The target is a solute-binding protein family 3/N-terminal domain-containing protein from Janibacter.

Target sequence: MRRLLAMALLPLLLVAGCSDPGSGLDRAESTGVLTVGVVANPPLAVPEDSGEVSGPAAEAVGDYAESIGAHPSWQVGELDALAAAVDRGEVDVIIGADGGTKGVTATSSTGEGGVILVGEQEGPLKDSINAWLAGR

Starting minibinder sequence: MDPIERLIRVLRREPGINGSRQFERFARFLRRRFEKGKLTLESLDIYIRSSPYAALREEARKYLKRILSQ

Predicted structure:
């Protein structure tokens, strides 16, 4: 009886795959990549022609990424499209906006960079960011 | 000079990268991966593709290949 329950859990873990929305922190830590959705919002978040992103929002999320052993991968887009990508586990966090769409929740303020938006199912990632903000 | 520092110095010579805080963050990331033995040609390819520095991919691979062969 107990062996059957353990076997059922193993197949569920295998089906979850690399894109599980609830595992964003673990995924970023293991891969070394934090995928950051960017809503263009000068001067807070400014996509550059080089592909870099400047502004205090980009600096804050970049510093957070470094604190967990990752680097930011920027994906510029519209808030609703980025929030959908968060829901699919394709984007980890969003900067440049302060909310106003379903499926995301805001961290504590980064200061001049505003907030970082995280998927509603990404509790561990949100807690990690808030702890980092509090301890810096 | 540390071999990973040689790679980073070559990458830093590209136009528009010198003085970039985001590039220096990426450089620190590459150092940590190299020190932990987690920087291979495959993983470097992934990291560069997921960064703004994708145009440097072939140069970075060439230098890392030299470093790994020593």
């Amino acid at each position: 009886m107990r062996r059957l329950l353990a076997m059922a859990l193993l197949p569920l873990l295998l089906v979850a795959g690399c894109s599980d929305p609830g595992s964003g922190l673990d995924r970023a830590e293991s891969t070394g990549v934090l995928t950051v959705g960017v809503v263009a919002n000068p001067p807070l978040a400014v996509p550059e022609d080089s592909g870099e992103v400047s502004g205090p929002a980009a600096e804050a999320v970049g510093d957070y990424a470094e604190s967990i052993g990752a680097h930011p991968s920027w994906q510029v887009g519209e808030l609703d499209a980025l929030a959908a990508a968060v829901d699919r586990g394709e984007v980890d966090v969003i900067i440049g906006a302060d909310g106003g769409t379903k499926g995301v929740t805001a961290t504590s303020s980064t200061g001049e960079g505003g907030v970082i938006l995280v998927g509603e199912q990404e509790g561990p990632l949100k807690d990690s960011i808030n702890a980092w903000l509090a301890g810096r | 000079m540390d071999p990973i520092e040689r790679l980073i110095r070559v990458l830093r010579r590209e136009p528009g990268i010198n003085g970039s805080r985001q590039f220096e963050r990426f450089a620190r990331f590459l150092r940590r991966r190299f020190e932990k033995g987690k920087l291979t040609l495959e993983s470097l390819d992934i990291y560069i593709r997921s960064s703004p520095y994708a145009a440097l991919r072939e140069e970075a691979r060439k230098y890392l290949k030299r470093i790994l062969s020593q």

All structures and outcomes here are computed predictions, and none has been checked by experiment.

Round 1. Binder R25, on helix 2, forms salt bridges with target E59, D63 and E66 and hydrogen-bonds to the backbone of G62. Does R25Y sacrifice predicted binding strength?

Result: Yes, predicted strength falls, and the starting design remains the running best. The variant has no reliable pose, probably because a neutral ring cannot replace arginine's charge in this acidic cluster.

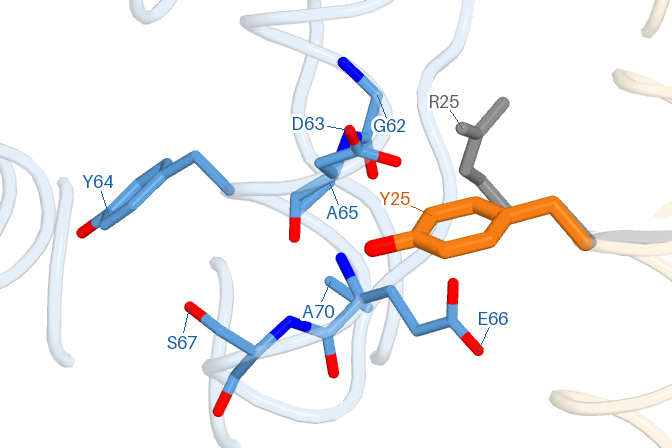
R25Y overlaid on the earlier pose, with the old side chain gray, the new one orange and target residues, including G62, D63 and E66, blue. In every panel, a dashed line is a polar contact in that particular model; a bond that most other predictions lack is treated as absent in the text.

Round 2. Binder F29, on helix 2, rests against target G32, G69, A70 and H71. Should F29E go forward into affinity maturation?

Result: No; it is predicted to undermine binding. No convincing complex emerges. A carboxylate likely suits this glycine- and alanine-lined surface poorly, since covering it would mean shedding water.

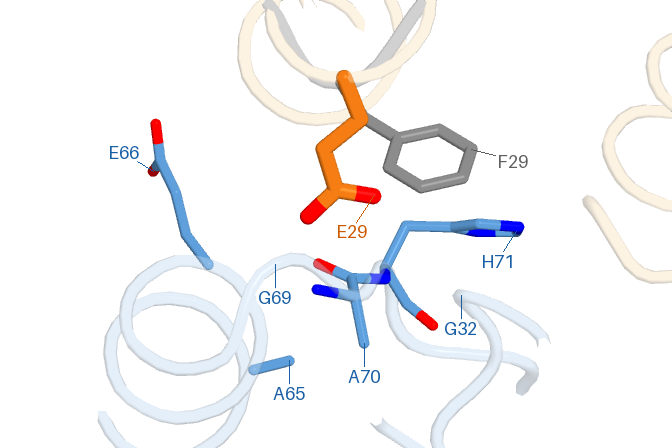
F29E overlaid on the earlier pose, near target G32, G69, A70 and H71.

Round 3. Binder Q22, on helix 2, lies against target E52 and W74 and hydrogen-bonds to W74 and the V53 backbone. Is Q22W an upgrade over the running best?

Result: No, it is a predicted downgrade. The binder cannot be placed with confidence. Tryptophan may be too bulky here, and it lacks the amide that reaches the target's backbone.

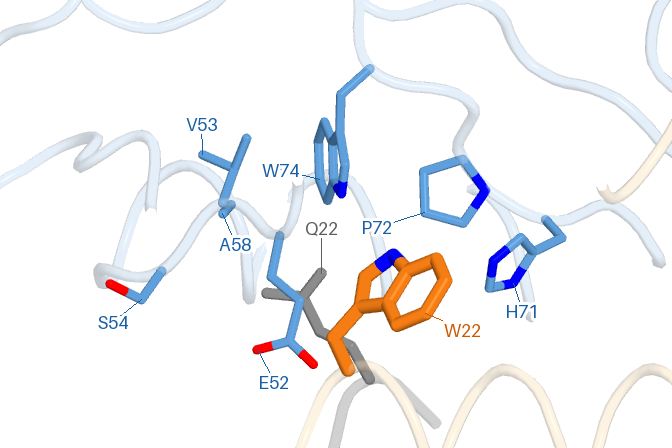
Q22W beside target E52, V53 and W74.

Round 4. Binder R21, at the start of helix 2, forms a salt bridge with target E59. Does R21L cost predicted binding strength?

Result: Yes, modelled binding weakens, and the docking becomes uncertain. Leucine both removes a charge and puts a hydrophobic group near an acid, and this round alone cannot tell which matters.

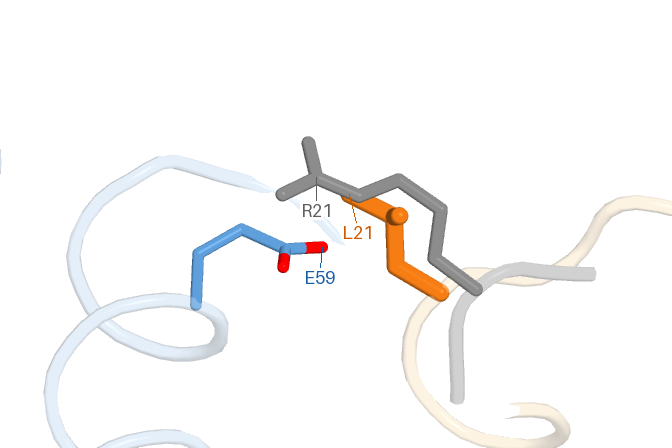
R21L overlaid on the earlier pose, near target E59.

Round 5. Binder F26, on helix 2, leans on target H71. Should F26T be kept for affinity maturation?

Result: No; it is expected to weaken binding. No dependable pose is found. Threonine is probably too short to cover the histidine ring as phenylalanine does.

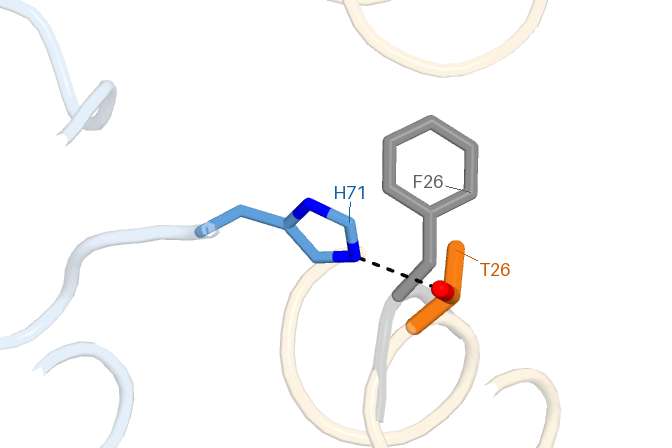
F26T beside target H71.

Round 6. The running best still has binder F26 against target H71. Is F26N an upgrade for binding?

Result: No, the prediction is a downgrade, again without a settled pose. That both small polar replacements lose suggests that H71 favors a broad nonpolar partner.

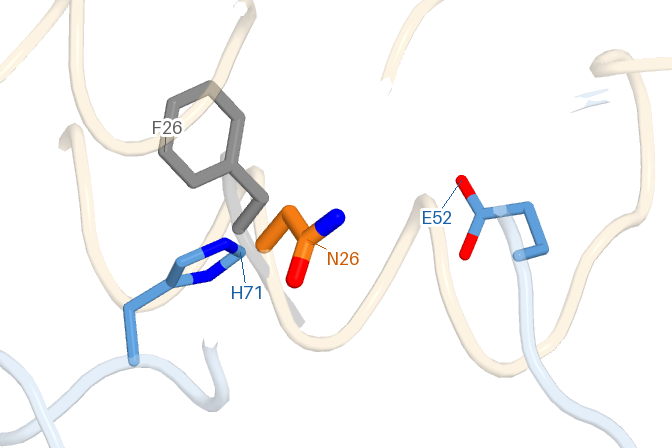
F26N near target E52 and H71.

Round 7. The amide of binder Q22 hydrogen-bonds to target W74 and the V53 backbone. Does Q22S sacrifice predicted binding strength?

Result: Yes, computed strength drops, and the binder's placement is unclear. Serine can form hydrogen bonds, but it likely falls short of the target strand.

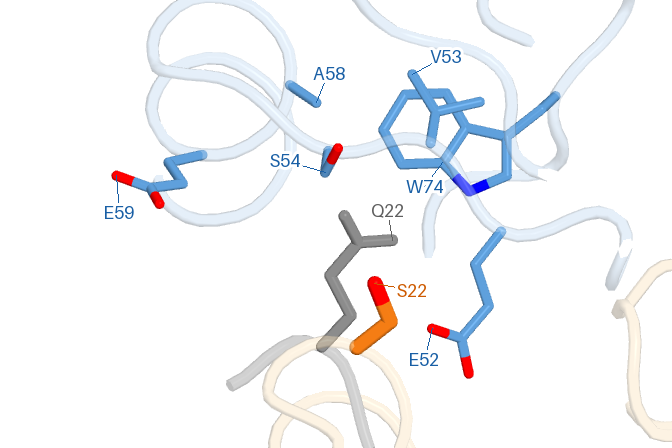
Q22S near target E52, V53, S54 and W74.

Round 8. Besides its hydrogen bonds, binder Q22 has packing contacts with target E52 and W74. Does Q22I belong in affinity maturation?

Result: No; it is predicted to impair binding. No trustworthy interface appears. With aromatic, small polar and aliphatic replacements all losing, glutamine seems to supply both the reach and the polar tip needed here.

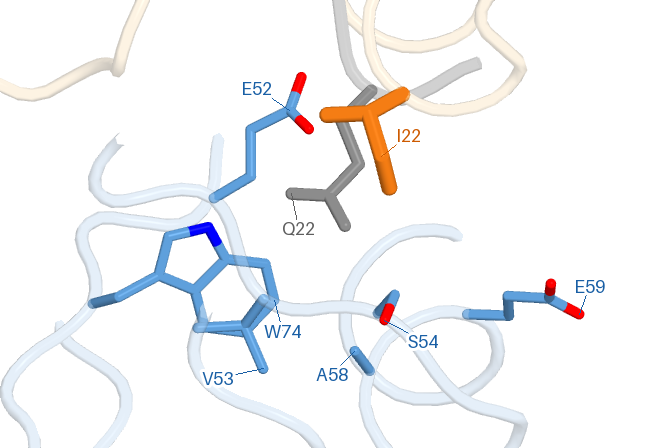
Q22I with target E52, V53 and W74.

Round 9. Binder P52, in the loop after helix 3, sits against target G51 and E52. Is P52V an upgrade over the running best?

Result: No, it is a modelled downgrade, with no well-defined complex. Valine is also small and nonpolar, so proline's restraint on the loop's shape may be what counts.

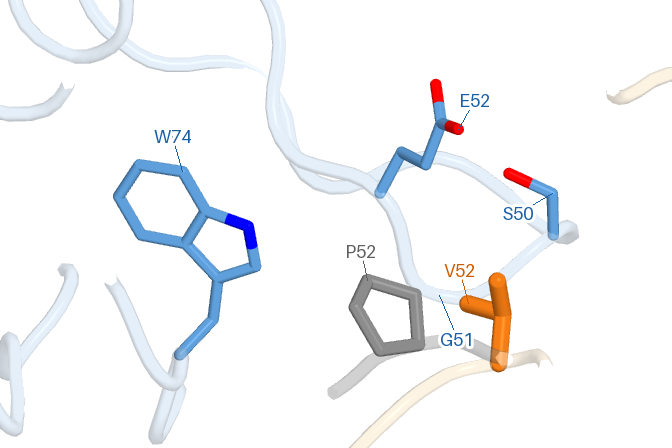
P52V near target S50, G51 and E52.

Round 10. Binder R25 pairs its positive charge with target E59, D63 and E66. Does R25E give up predicted binding strength?

Result: Yes, binding is predicted to weaken, and no credible pose remains. The acidic cluster probably repels glutamate. Taken with R25Y, this points to a need for positive charge at this position.

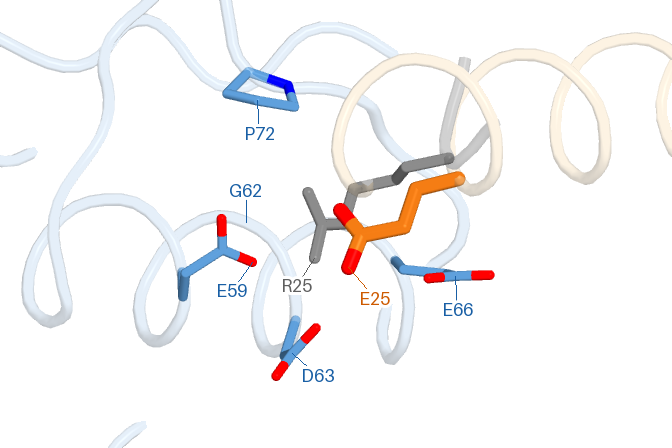
R25E overlaid on the earlier pose, facing target E59, D63 and E66.

Round 11. Binder F23, on helix 2, only grazes target E52. Should F23I go into affinity maturation?

Result: No; it appears to undermine modelled binding, leaving the pose in doubt. So marginal a contact does not explain the loss. The ring may instead support the binder's own fold.

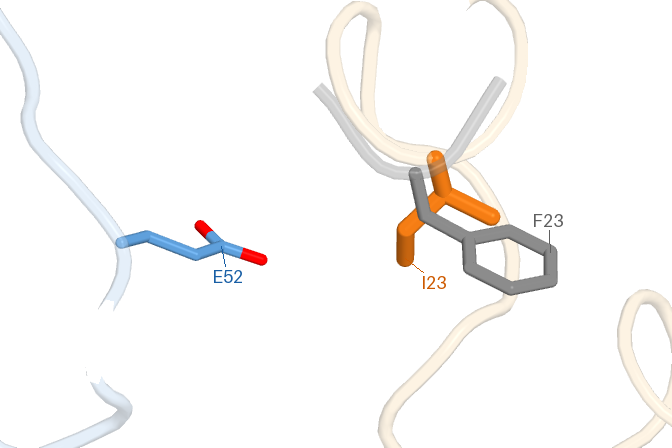
F23I near target E52.

Round 12. Binder R21 still forms its salt bridge with target E59. Is R21N an upgrade over the running best?

Result: Yes, it is a large predicted upgrade, and R21N is carried forward. N21 makes no lasting contact with the target, so the salt bridge is dispensable and the contacts do not explain the gain. Since leucine loses here, a small polar residue may better suit the first turn of the helix.

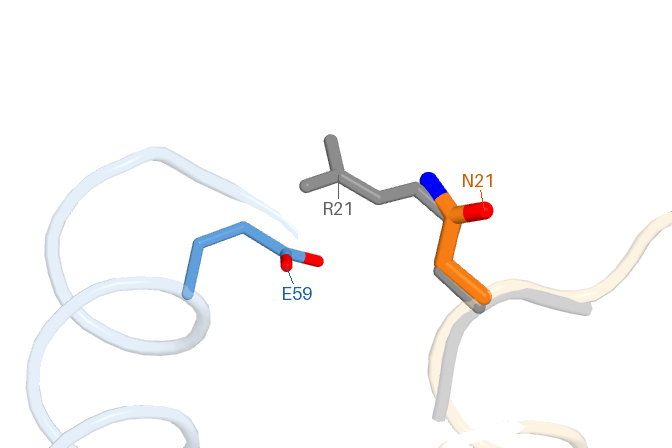
R21N near target E59.

Round 13. In the new running best, binder Y47 on helix 3 hydrogen-bonds to the backbone of target T31 and touches V33. Does Y47Q sacrifice predicted binding strength?

Result: Yes, predicted strength declines. Q47 keeps those contacts and adds a hydrogen bond to the target's G32 backbone, while binder Q22 gains packing against target W74. However, binder S50 loses its hydrogen bond to target H71, and binder Y53 its packing against target E52. The tyrosine may seat the binder in a way that serves the wider interface better.

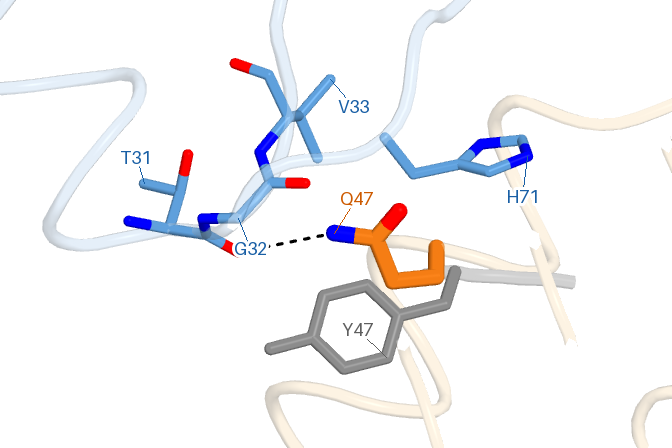
Y47Q with target T31, G32, V33 and H71.

Round 14. Binder T40 lies in a loop and has no persistent contact with the target. Should T40S be taken into affinity maturation?

Result: No; it is predicted to undermine binding severely, and the binder no longer docks reliably. Interface contacts offer no explanation. Threonine's extra methyl group might help organize the connection between helices 2 and 3.

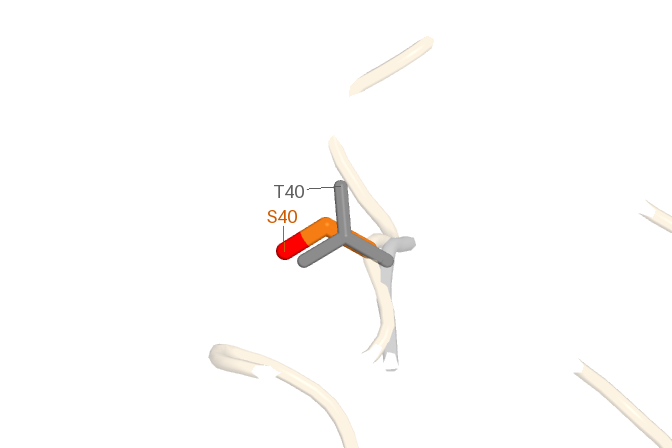
T40S, with no target residue close enough to draw.

Round 15. Binder P52 nestles against target G51 and E52. Is P52H an upgrade over the running best?

Result: No, it is a large predicted downgrade, with no secure placement. Histidine may crowd this close approach and, like valine, gives up proline's backbone rigidity.

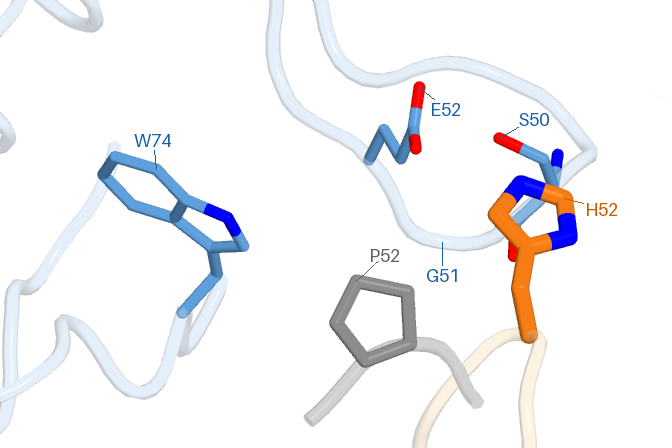
P52H overlaid on the earlier pose, near target S50, G51 and E52.

Round 16. Binder K65, on helix 4, makes no sustained contact with the target. Does K65E sacrifice predicted binding strength?

Result: No, predicted strength improves, and K65E joins R21N in the running best. E65 does not engage the target either, so the effect seems indirect. An acid may ease charge repulsion within this arginine-rich binder.

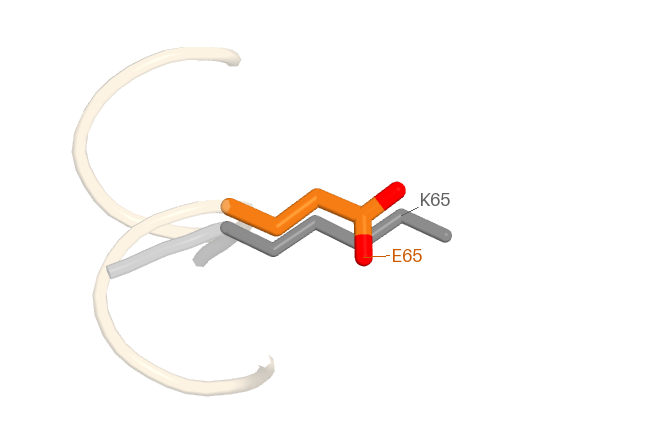
K65E, with no target residue within drawing range.

Round 17. Binder Y63, also on helix 4, has no regular partner on the target. Should Y63E go into affinity maturation?

Result: Yes; it is predicted to boost binding, and it is added to the running best. E63 likewise has no stable target contact to account for the gain. It might steady the fold by pairing with the binder's own basic residues.

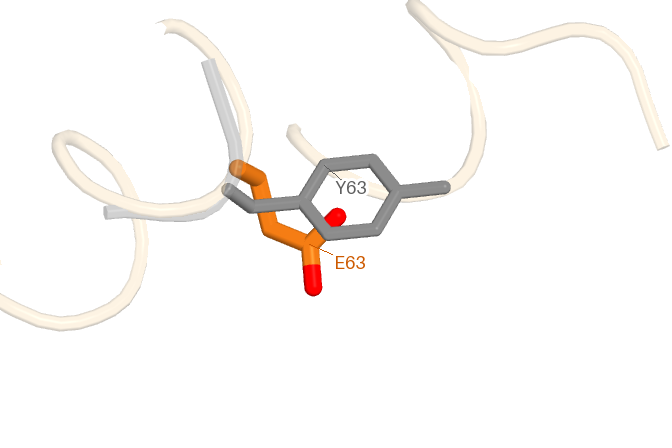
Y63E, with no target residue near enough to show.

Round 18. Binder R28, on helix 2, forms a salt bridge with target E66. Is R28D an upgrade over the running best?

Result: No, it is a steep downgrade in the prediction, and the pose becomes unreliable. Aspartate probably turns attraction to E66 into repulsion, and it is also less favorable in a helix.

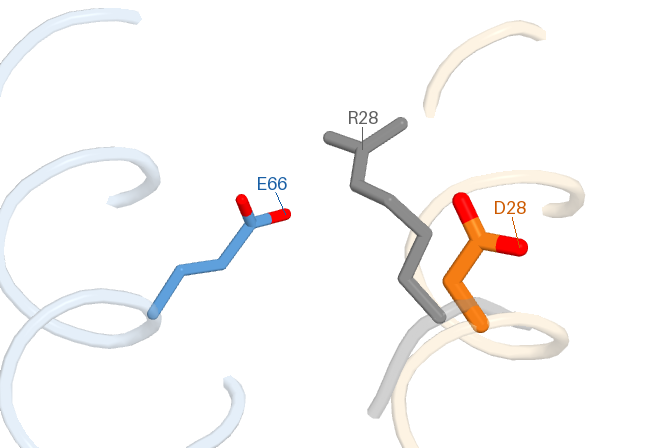
R28D facing target E66.

Round 19. Binder F29 covers target G32, G69, A70 and H71. Does F29M cost predicted binding strength?

Result: Yes, computed strength falls sharply, and no clear binding mode remains. Because methionine loses as well as glutamate, nonpolar character alone seems insufficient. A flat, rigid ring likely fits this surface better.

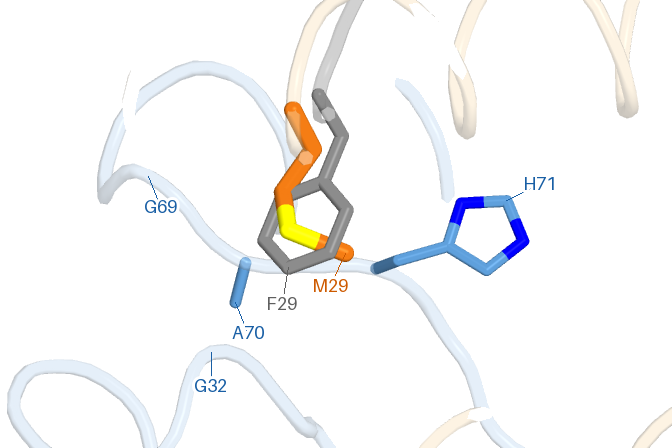
F29M with target G32, G69, A70 and H71.

The best design overall is R21N/Y63E/K65E. It is predicted to bind far better than the start, and its interface is modelled with confidence.

Final sequence: MDPIERLIRVLRREPGINGSNQFERFARFLRRRFEKGKLTLESLDIYIRSSPYAALREEARKELERILSQ

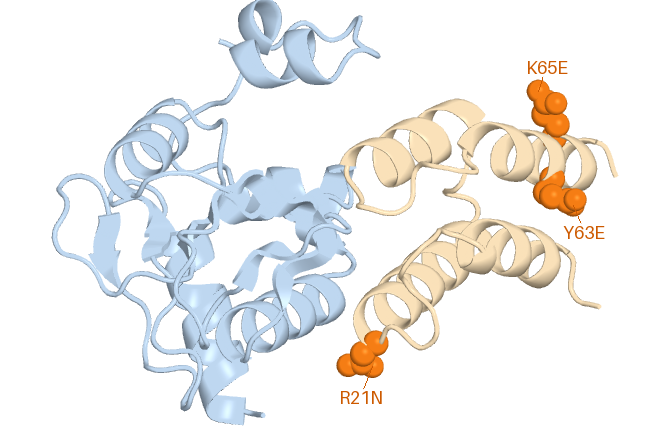
The whole final complex, with the target pale blue, the binder pale orange and the R21N/Y63E/K65E side chains as orange spheres.

Against this target, the predictions favor a helix that presents arginines at binder positions 25 and 28 to the acidic patch of target E59, D63 and E66. On the same helix they favor glutamine at 22, reaching the target's V53 backbone, and phenylalanines at 26 and 29, covering target H71 and the surface around G32, G69 and A70. Tyrosine at binder position 47 suits target T31 to V33, and proline at 52 suits target G51 and E52. Binder S20 and Y53 hydrogen-bond to target E52, and binder S50 to target H71 and S73, although no mutation probes these positions.

The predictions disfavor acids facing the acidic patch, smaller or more flexible replacements for the interface rings, and even mild changes to binder F23 and T40. The predicted gains all come from side chains without steady target contacts: asparagine at binder position 21, in preference to arginine or leucine, and glutamates at 63 and 65.